User: The target is a flavodoxin-like domain-containing protein from unclassified Clostridia, possibly just one domain of it, and the binder is a nanobody.

Target sequence: MKILIAYYSKTGNTQFVAEKLAEELSKENTVEVKKIELKKPLGIFKGSWEAIRGKEPEILDLGISPADYDMVCIGCPIWAFNPHPAFNSIVSQCGSLSGIKTAVFATHGGQKKNALGKMVERVKDKGAEKVLYADFMVEDKEKTARKIESFAINLLSGF

Starting nanobody: QVQLVESGGGSVQAGGSLRLSCVASGDLSGYNWRGWFRQAPGKEREGVAALITSSGTTYYADSVKGRFTVSLDNAKNTVYLQMNSLKPEDTALYYCAAIRLLGLDEGQPVLSYYWGQGTQVTVSA

A model of the two together, with the target as the first chain:
């Protein structure tokens, strides 16, 4: 399969998960990893408000076309119990996800609430049908590594 | 024990005004946000306005910008929401919140909330 992993990461935690997931998937697939950048950095207070409001900040255009891939995985950190606002912008830029295997993933320190449910809802609004998802707790690196491996297996067999 | 008590809700006709108050009691050390949220029947709770107590910086939902004003009286430990030019769409249960940034867990904000019990605002056409 040709797999896209697109993600936003502020501190490197989501980047770590994305890179490890890419390593596992690349064993038998072609994987492209794209780090998404904001046009303007979001500070903690404004970023938390925008996460609470579900805003879509401007991102640098990296030319994402989901139609070029068999699978698209989109990741971000959780801010203020919501997906980071950059996730909303990535999904908005994607266009249609109809007929494309779609997955979402999030990183957090234990405080996630229904952030994953909101992520799944957004990609379904773009036409994704069955959406696989996972969350990763950054402080427990050994559990995180095992969960990334399990998620990779599920992505290859669970659609 | 921290308590937040809202008041000032009620019924008003469209175009009218209301002023909500939220009196905080107890130890709010580190709870440097004050916010107003609302929940209409069958809808999720949404953020309406917020204020950072140390800087006075305010944030508003786009739907209320120019009509609503959040403010704080430190001496009375009271946050206000002045609601002008009210519309039927503003009908909701309004909650006050005190919010603490517990810290950055790997640069990711982790928040803690105290909530009031809510005060009803009803705007008739």
């Amino acid at each position: 399969m040709k797999i896209l992993i697109a993600y936003y990461s502020k501190t490197g935690n989501t980047q770590f998960v994305a890179e490890k997931l890419a390593e596992e998937l690349s064993k038998e697939n072609t994987v492209e990893v794209k780090k998404i950048e904001l046009k303007k950095p979001l500070g903690i207070f404004k970023g938390s408000w925008e996460a609470i409001r579900g805003k879509e900040p401007e991102i640098l255009d990296l030319g994402i076309s989901p139609a070029d891939y068999d699978m698209v995985c989109i990741g971000c950190p959780i801010w203020a119990f919501n997906p980071h606002p950059a996730f909303n912008s990535i999904v908005s830029q994607c266009g249609s996800l109809s007929g494309i295997k779609t997955a979402v993933f999030a990183t957090h320190g234990g405080q996630k609430k229904n952030a994953l449910g909101k992520m799944v809802e957004r990609v379904k609004d773009k036409g994704a049908e069955k959406v696989l998802y996972a969350d990763f707790m950054v402080e427990d690196k050994e559990k995180t590594a095992r969960k990334i491996e399990s998620f990779a297996i599920n992505l290859l067999s669970g659609f | 024990q921290v308590q937040l008590v809202e008041s000032g809700g009620g019924s008003v006709q469209a175009g009218g005004s209301l002023r909500l108050s939220c009196v905080a009691s107890g130890d709010l050390s580190g709870y440097n946000w004050r916010g107003w949220f609302r929940q209409a029947p069958g809808k999720e709770r949404e953020g309406v306005a917020a204020l950072i107590t140390s800087s006075g910086t305010t944030y508003y939902a786009d739907s209320v910008k120019g009509r609503f004003t959040v403010s704080l009286d430190n001496a009375k430990n009271t946050v206000y929401l002045q609601m002008n030019s009210l519309k039927p769409e503003d009908t909701a249960l309004y909650y006050c919140a005190a919010i603490r940034l517990l810290g950055l867990d790997e640069g990711q904000p982790v928040l803690s909330y105290y909530w009031g019990q809510g005060t009803q605002v009803t705007v008739s056409a």

What is the site like?

Model: The target presents a helix bearing Ile44, Phe45, Trp49 and Ile52, edged by Lys46, Arg53 and Lys55. Nearby lie Ser9 to Thr14, Pro77 to Phe81, and Thr107 to Lys113. Numbering is sequential along each chain, without an antibody scheme. All structures and outcomes here are computed predictions, not measurements.

User: Each trial edits the best design so far. Does Y59R, in CDR2, gain or lose affinity relative to the start?

Model: It is predicted to lose affinity, and has no reliable pose. The binder's Tyr59 lies against the target's Lys46 and Trp49. Arginine removes that ring and may put positive charge beside the lysine.

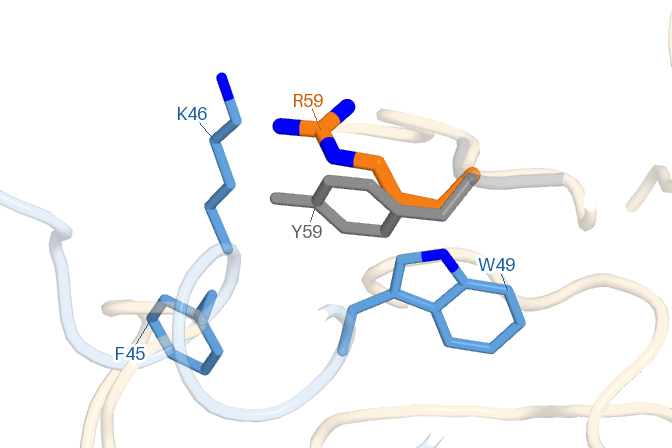
Y59R laid onto the earlier pose near target Phe45, Lys46 and Trp49, with the old side chain gray, the new orange and the target blue. Each close-up shows one of several predicted models, with close polar atoms joined by dashes; a bond that most other predictions lack is treated as absent in the text.

User: After I52M, L101M, G107D and L111F, how well does this binder bind?

Model: Probably less well, and its placement is uncertain. Originally, binder Ile52 and Leu101 share target Phe45, Leu111 meets target Ala80, and Gly107 brushes target Thr11 and Trp79. The new side chains may fit poorly, but none can be singled out.

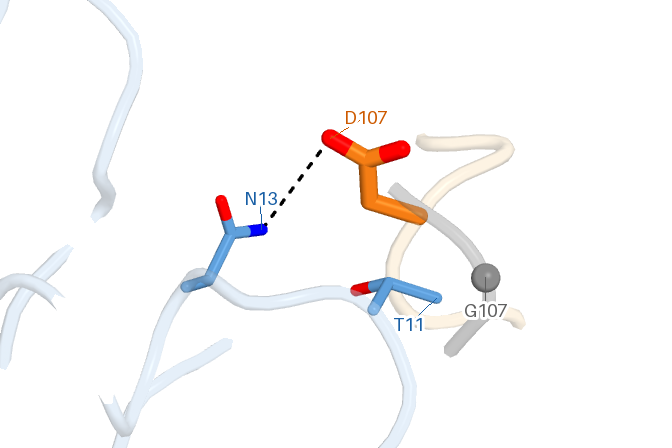
G107D near target Thr11 and Asn13.

User: Is the CDR3 set L101F, L104F, Q108P and V110A deleterious to binding?

Model: Yes, it is predicted to be, with no dependable pose. Both leucines touch target Ile44, where rings need more room. Proline cannot make Gln108's side-chain hydrogen bond to target Thr107, and alanine offers target Gln111 less surface. Any of these could contribute.

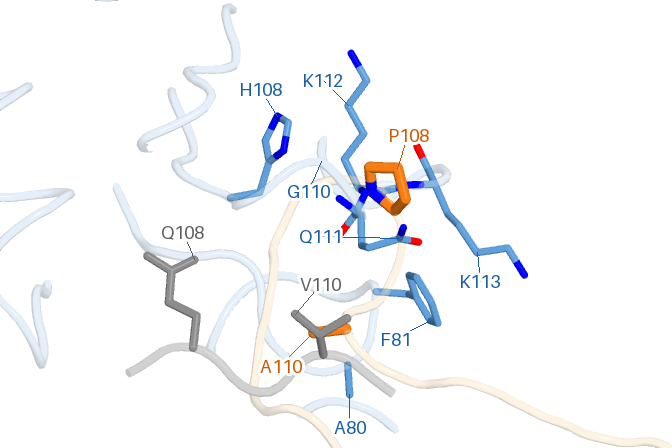
Q108P and V110A laid onto the earlier pose near target Phe81, His108 and Gln111.

User: Would Y59D, L101W, P109S and L111S together bind better or worse?

Model: Worse, by prediction, and the complex is uncertain. The edits replace nonpolar surface against target Trp49, Ile44, Trp79 and Ala80 with small polar groups, while adding bulk beside target Phe45. Their effects cannot be separated.

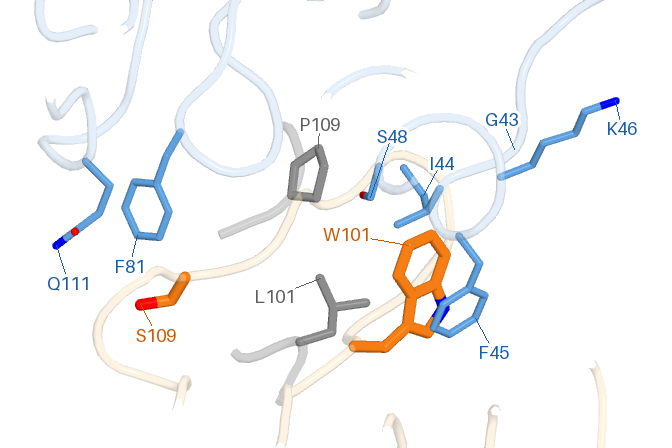
P109S and L101W laid onto the earlier pose near target Ile44, Phe45 and Phe81.

User: Does W33Y, in CDR1, strengthen the binder's hold?

Model: No, predicted binding weakens, and no clear pose emerges. Binder Trp33 rests on target Phe45 and Ser48. Tyrosine is still aromatic, but its hydroxyl may suit this largely nonpolar patch poorly.

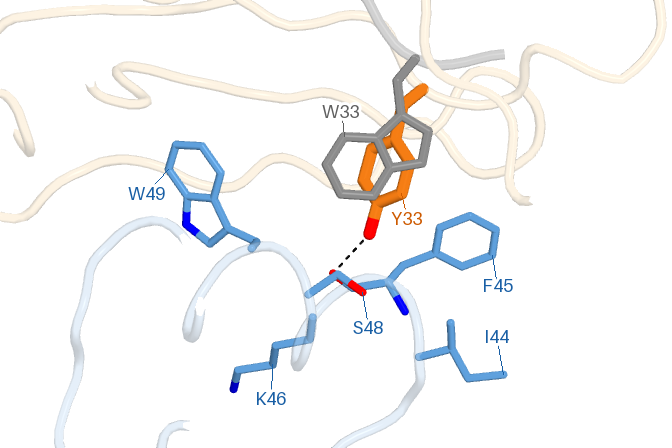
W33Y near target Phe45, Ser48 and Trp49.

User: Classify P109I, in CDR3, as affinity-enhancing, affinity-reducing or neutral.

Model: Affinity-enhancing in the prediction, so it is carried forward. Like proline, isoleucine sits against target Ile44 and Trp79. It also has the backbone NH that proline lacks, and a backbone hydrogen bond to target Ala80 appears. That may help offset losses nearby: binder Leu104 leaves target Ile44, and binder Gln108 leaves target Pro77 and Thr107.

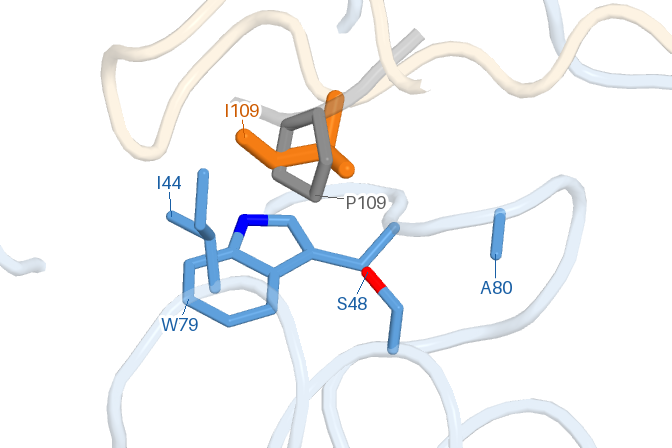
P109I near target Ile44, Trp79 and Ala80.

User: Does combining W33F, E106D, Q108E and I109V gain or lose affinity?

Model: It gains predicted affinity and becomes the best design so far. Binder Glu106 only grazed target Thr11, whereas Asp106 hydrogen-bonds to target Ser9, the backbone from Lys10 to Thr14, and Thr107. Such loops typically cradle a phosphate in flavodoxins, so a carboxylate plausibly suits this one.

Binder Phe33 trades target Phe45 and Ser48 for Ile52 while keeping Trp49, and framework Phe37 also reaches that isoleucine. Glu108 settles on target His108 and Gly109. Val109 keeps target Ile44 and Trp79 but loses the Ala80 bond. The gain belongs to the whole set.

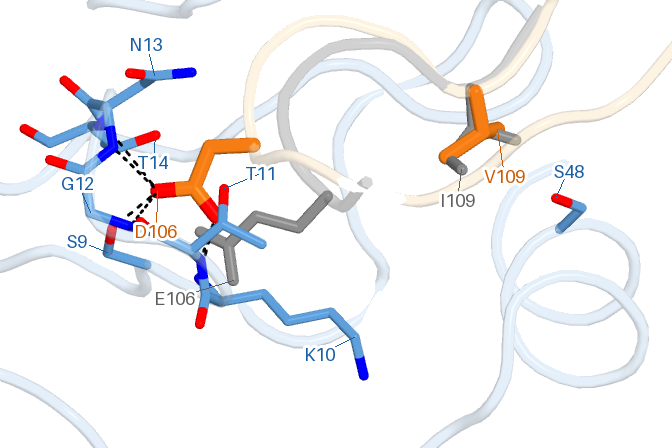
E106D and I109V with target Ser9 to Thr14 and Ser48.

User: After E108W, how well does it bind?

Model: Probably far less well. Binder Glu108 lies on target His108 and Gly109, while tryptophan meets Asn13 and Val138 instead. Binder Val110 also loses target Gln111, suggesting that the large ring disturbs the loop's seating.

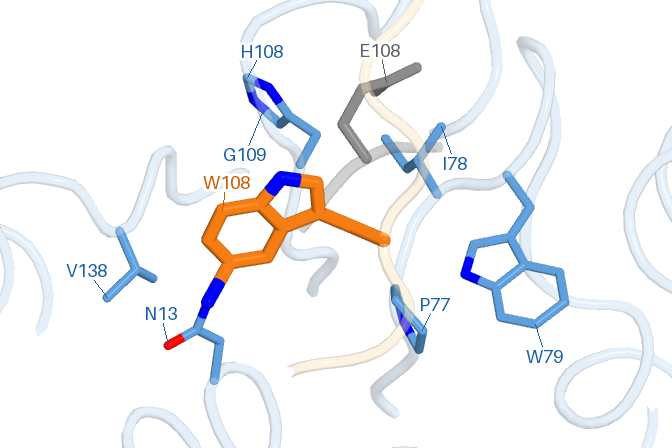
E108W near target Asn13, His108, Gly109 and Val138.

User: Is F33Q deleterious?

Model: Yes, severely so in the prediction, which cannot place the binder with confidence. Binder Phe33 covers target Trp49 and Ile52, and a polar amide is probably a poor substitute on that hydrophobic surface.

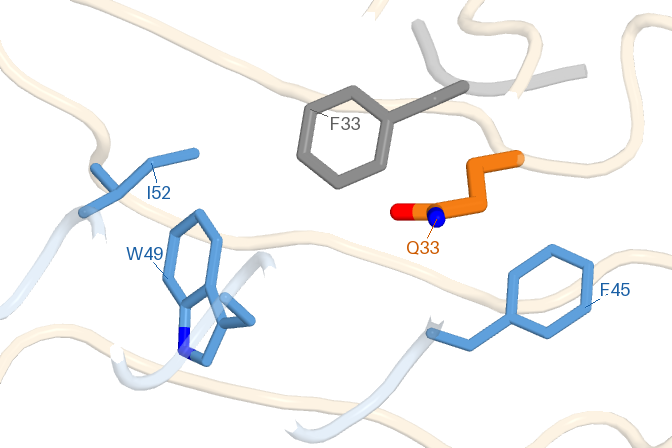
F33Q near target Phe45, Trp49 and Ile52.

User: Would F33R, D105G, D106R and Y113M bind better or worse than the best design so far?

Model: Far worse is the expectation, with no trustworthy pose. One arginine replaces the ring against target Trp49, and the other replaces the carboxylate in the target's Ser9 loop. Glycine removes the side chain against target Thr11, and methionine drops Tyr113's ring and hydroxyl beside target Phe81 and Lys113. The blame cannot be divided.

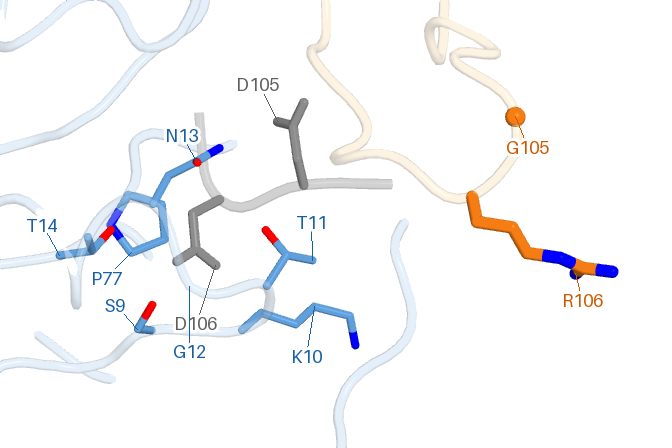
D106R and D105G laid onto the earlier pose near target Ser9 to Thr14.

User: Does L104P, in CDR3, strengthen the hold?

Model: Yes, it strengthens predicted binding and is kept. Both leucine and proline only skim target Thr11, so the contacts do not explain it. Proline might steady the loop leading into binder Asp105 and Asp106.

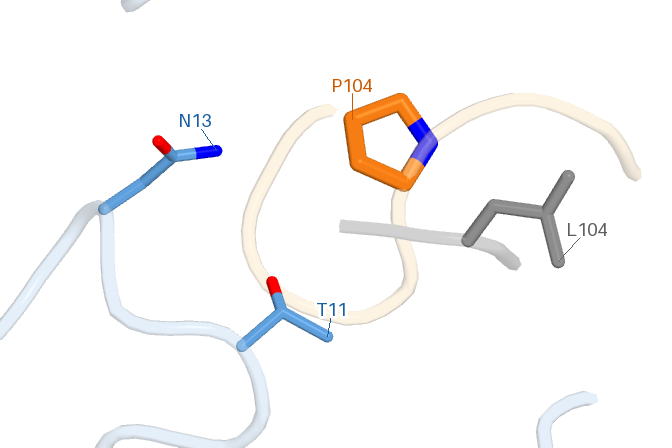
L104P near target Thr11 and Asn13.

User: How would you classify L101I, D105A, G107L and E108L together?

Model: Strongly affinity-reducing, as modelled. Binder Ile101 loses target Phe45. Ala105 keeps the backbone bond to target Trp79 but swaps Thr11 for Lys10. Leu107 presses on target Asn13, His108 and Val138, where glycine hardly touched. Leu108 moves from the target's His108 loop to Ile44 and Trp79, and binder Val110 loses target Ala80. The added hydrophobic contacts apparently cannot compensate for the rearrangement.

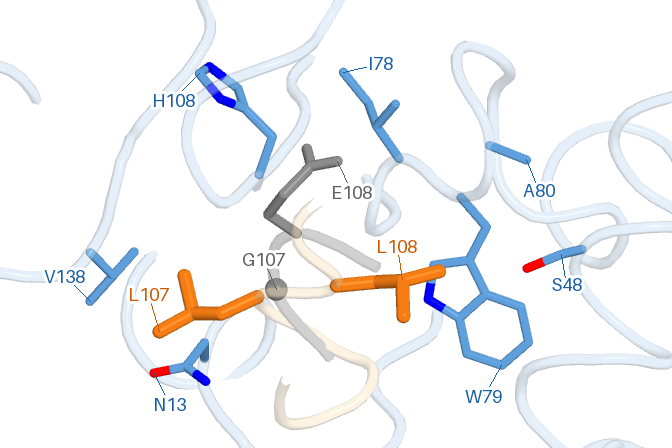
G107L and E108L near target Asn13, Trp79, His108 and Val138.

User: Do D105G, D106E, E108Q and V109I together gain or lose affinity?

Model: They lose a great deal of predicted affinity. Binder Glu106 still bonds into the target's Ser9 loop, though no longer to Gly12 or Thr107. Gly105 loses the backbone bond to target Trp79, Gln108 slips off target His108 and Gln111, and Ile109 keeps valine's partners. Filling that loop with a carboxylate does not seem sufficient alone.

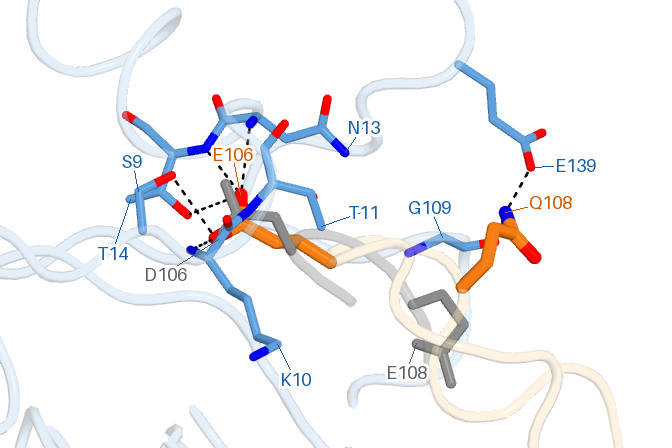
D106E and E108Q near target Ser9, Thr11, Thr14 and Gly109.

User: After N32S, A50S, P104H and D105L, how well does it bind?

Model: Probably much less well, and its position is unclear. Binder Asn32 touches target Phe45, Ala50 touches target Trp49, and Asp105 meets target Thr11 and Trp79. Adding a hydroxyl beside the tryptophan or giving up the proline could matter, but neither is isolated.

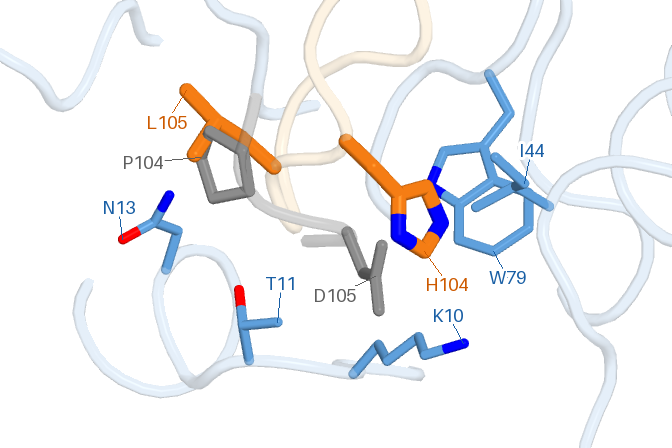
P104H and D105L near target Lys10, Thr11 and Trp79.

User: Is L101M alone deleterious?

Model: Yes, according to the prediction. Methionine keeps leucine's contact with target Phe45 and adds Ile44 and Ser48, but the binder shifts. Its Phe33 trades target Ile52 for Phe45 and Trp49, and its Glu44 gains a salt bridge to target Lys118. Meanwhile, binder Tyr59 loses target Phe45 and Asp106 loses its bond to target Ser9. Those losses may outweigh the gains.

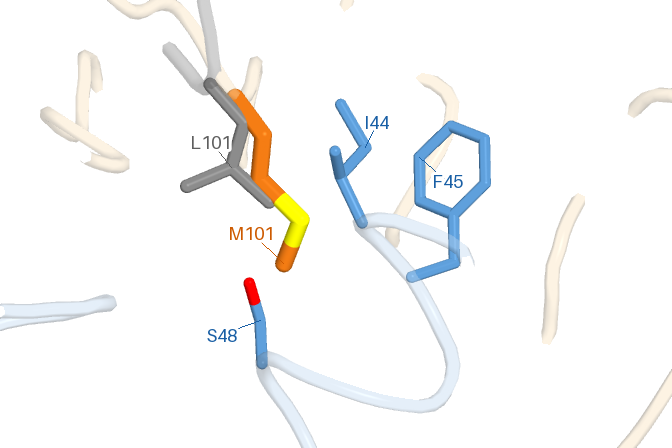
L101M near target Ile44, Phe45 and Ser48.

User: Would V110H bind better or worse?

Model: It is expected to bind worse. Binder Val110 nestles against target Ala80, Phe81 and Gln111. Histidine keeps only Gln111 of these and bonds to the target's Gly109 backbone. The pose moves, adding hydrogen bonds to target Trp79 and Asn13, but binder Asp106 again loses target Ser9, and Phe33 trades target Ile52 for Trp49. A compact nonpolar residue seems to fit better.

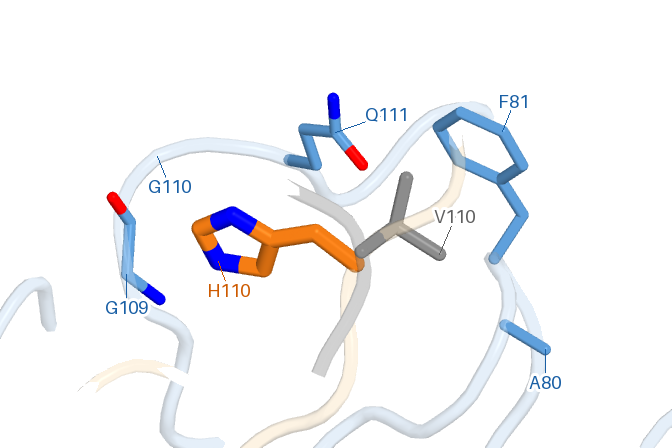
V110H near target Ala80, Phe81, Gly109 and Gln111.

User: Do A50P, L101V, D105Y and Y113L strengthen the hold?

Model: No, computed binding is far weaker, without a credible pose. Proline may distort the strand facing target Trp49, valine shortens the reach to target Phe45, and tyrosine adds bulk near target Thr11. Leucine cannot make Tyr113's hydrogen bond to target Lys113. Which matters most is unresolved.

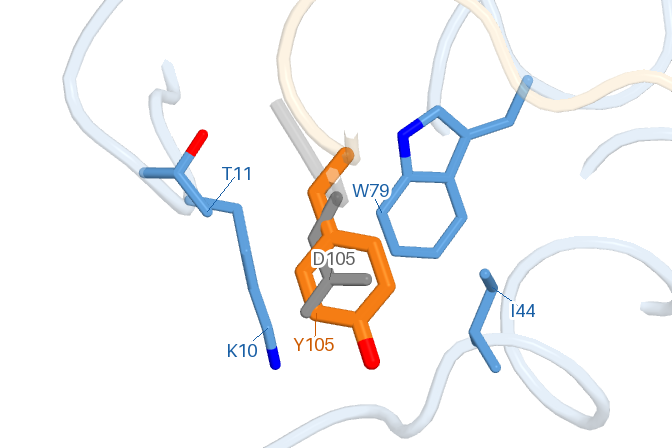
D105Y near target Lys10, Thr11 and Trp79.

User: Classify the combination of N32F, Y59I, E108V and Y113W.

Model: Sharply affinity-reducing in the prediction, with the binding mode in doubt. Binder Tyr59 covers target Phe45, Lys46 and Trp49 and bonds to the Lys46 backbone, a bond isoleucine's side chain cannot make. Valine removes the acid beside target His108, and bulkier residues face target Phe45 and Phe81. No single cause can be assigned.

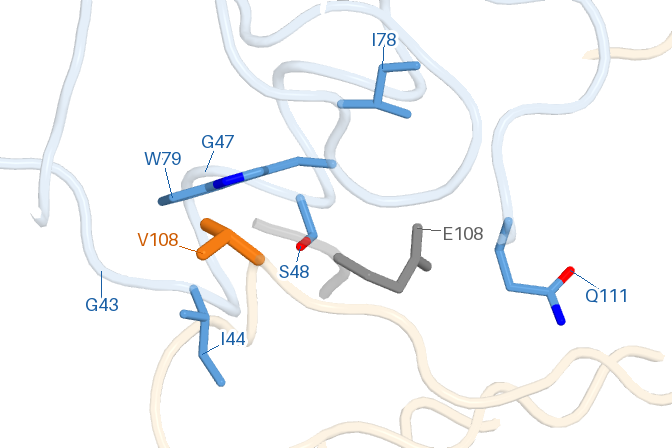
E108V laid onto the earlier pose near target Ile44, Trp79 and Gln111.

User: Which design is best overall?

Model: The one carrying W33F, L104P, E106D, Q108E and P109V relative to the start. It is predicted to bind far better, with a confidently modelled interface.

Final nanobody: QVQLVESGGGSVQAGGSLRLSCVASGDLSGYNFRGWFRQAPGKEREGVAALITSSGTTYYADSVKGRFTVSLDNAKNTVYLQMNSLKPEDTALYYCAAIRLLGPDDGEVVLSYYWGQGTQVTVSA

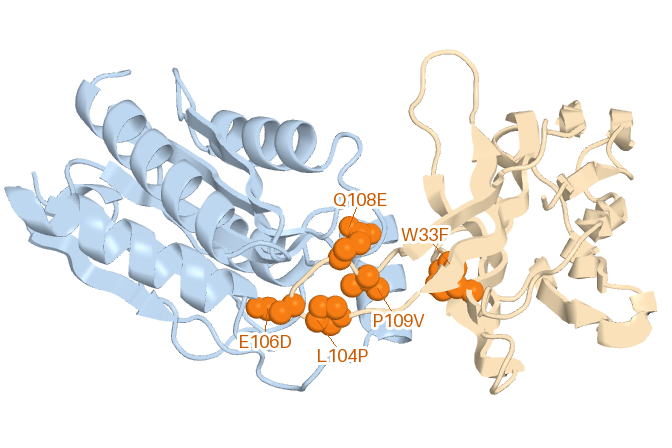
The whole final complex, with the target pale blue, the binder pale orange and side chains that differ from the start as orange spheres.

User: What does this target want from a binder?

Model: The predictions favor nonpolar cover for the target's helix: binder Phe33 and Phe37 on its Ile52, Ala50 and Tyr59 on its Trp49, and Asn32, Ile52 and Leu101 around its Phe45. At the edge, binder Glu46 and Asp62 pair with target Arg53 and Lys55, though neither was varied.

In CDR3, they favor Pro104, followed by Asp105 against target Thr11 and a short acid, Asp106, in the target's Ser9 loop. Glu108 meets target His108, compact hydrophobic residues at 109 and 110 cover target Ile44, Trp79 and Phe81, and Tyr113 bonds to target Lys113. Support for the acids and Tyr113 comes mostly from combined edits.

They disfavor polar groups at binder position 33, arginine at 59, methionine at 101, tryptophan at 108 and histidine at 110. Extra contacts appear to be a poor bargain when they shift the binder and loosen Asp106.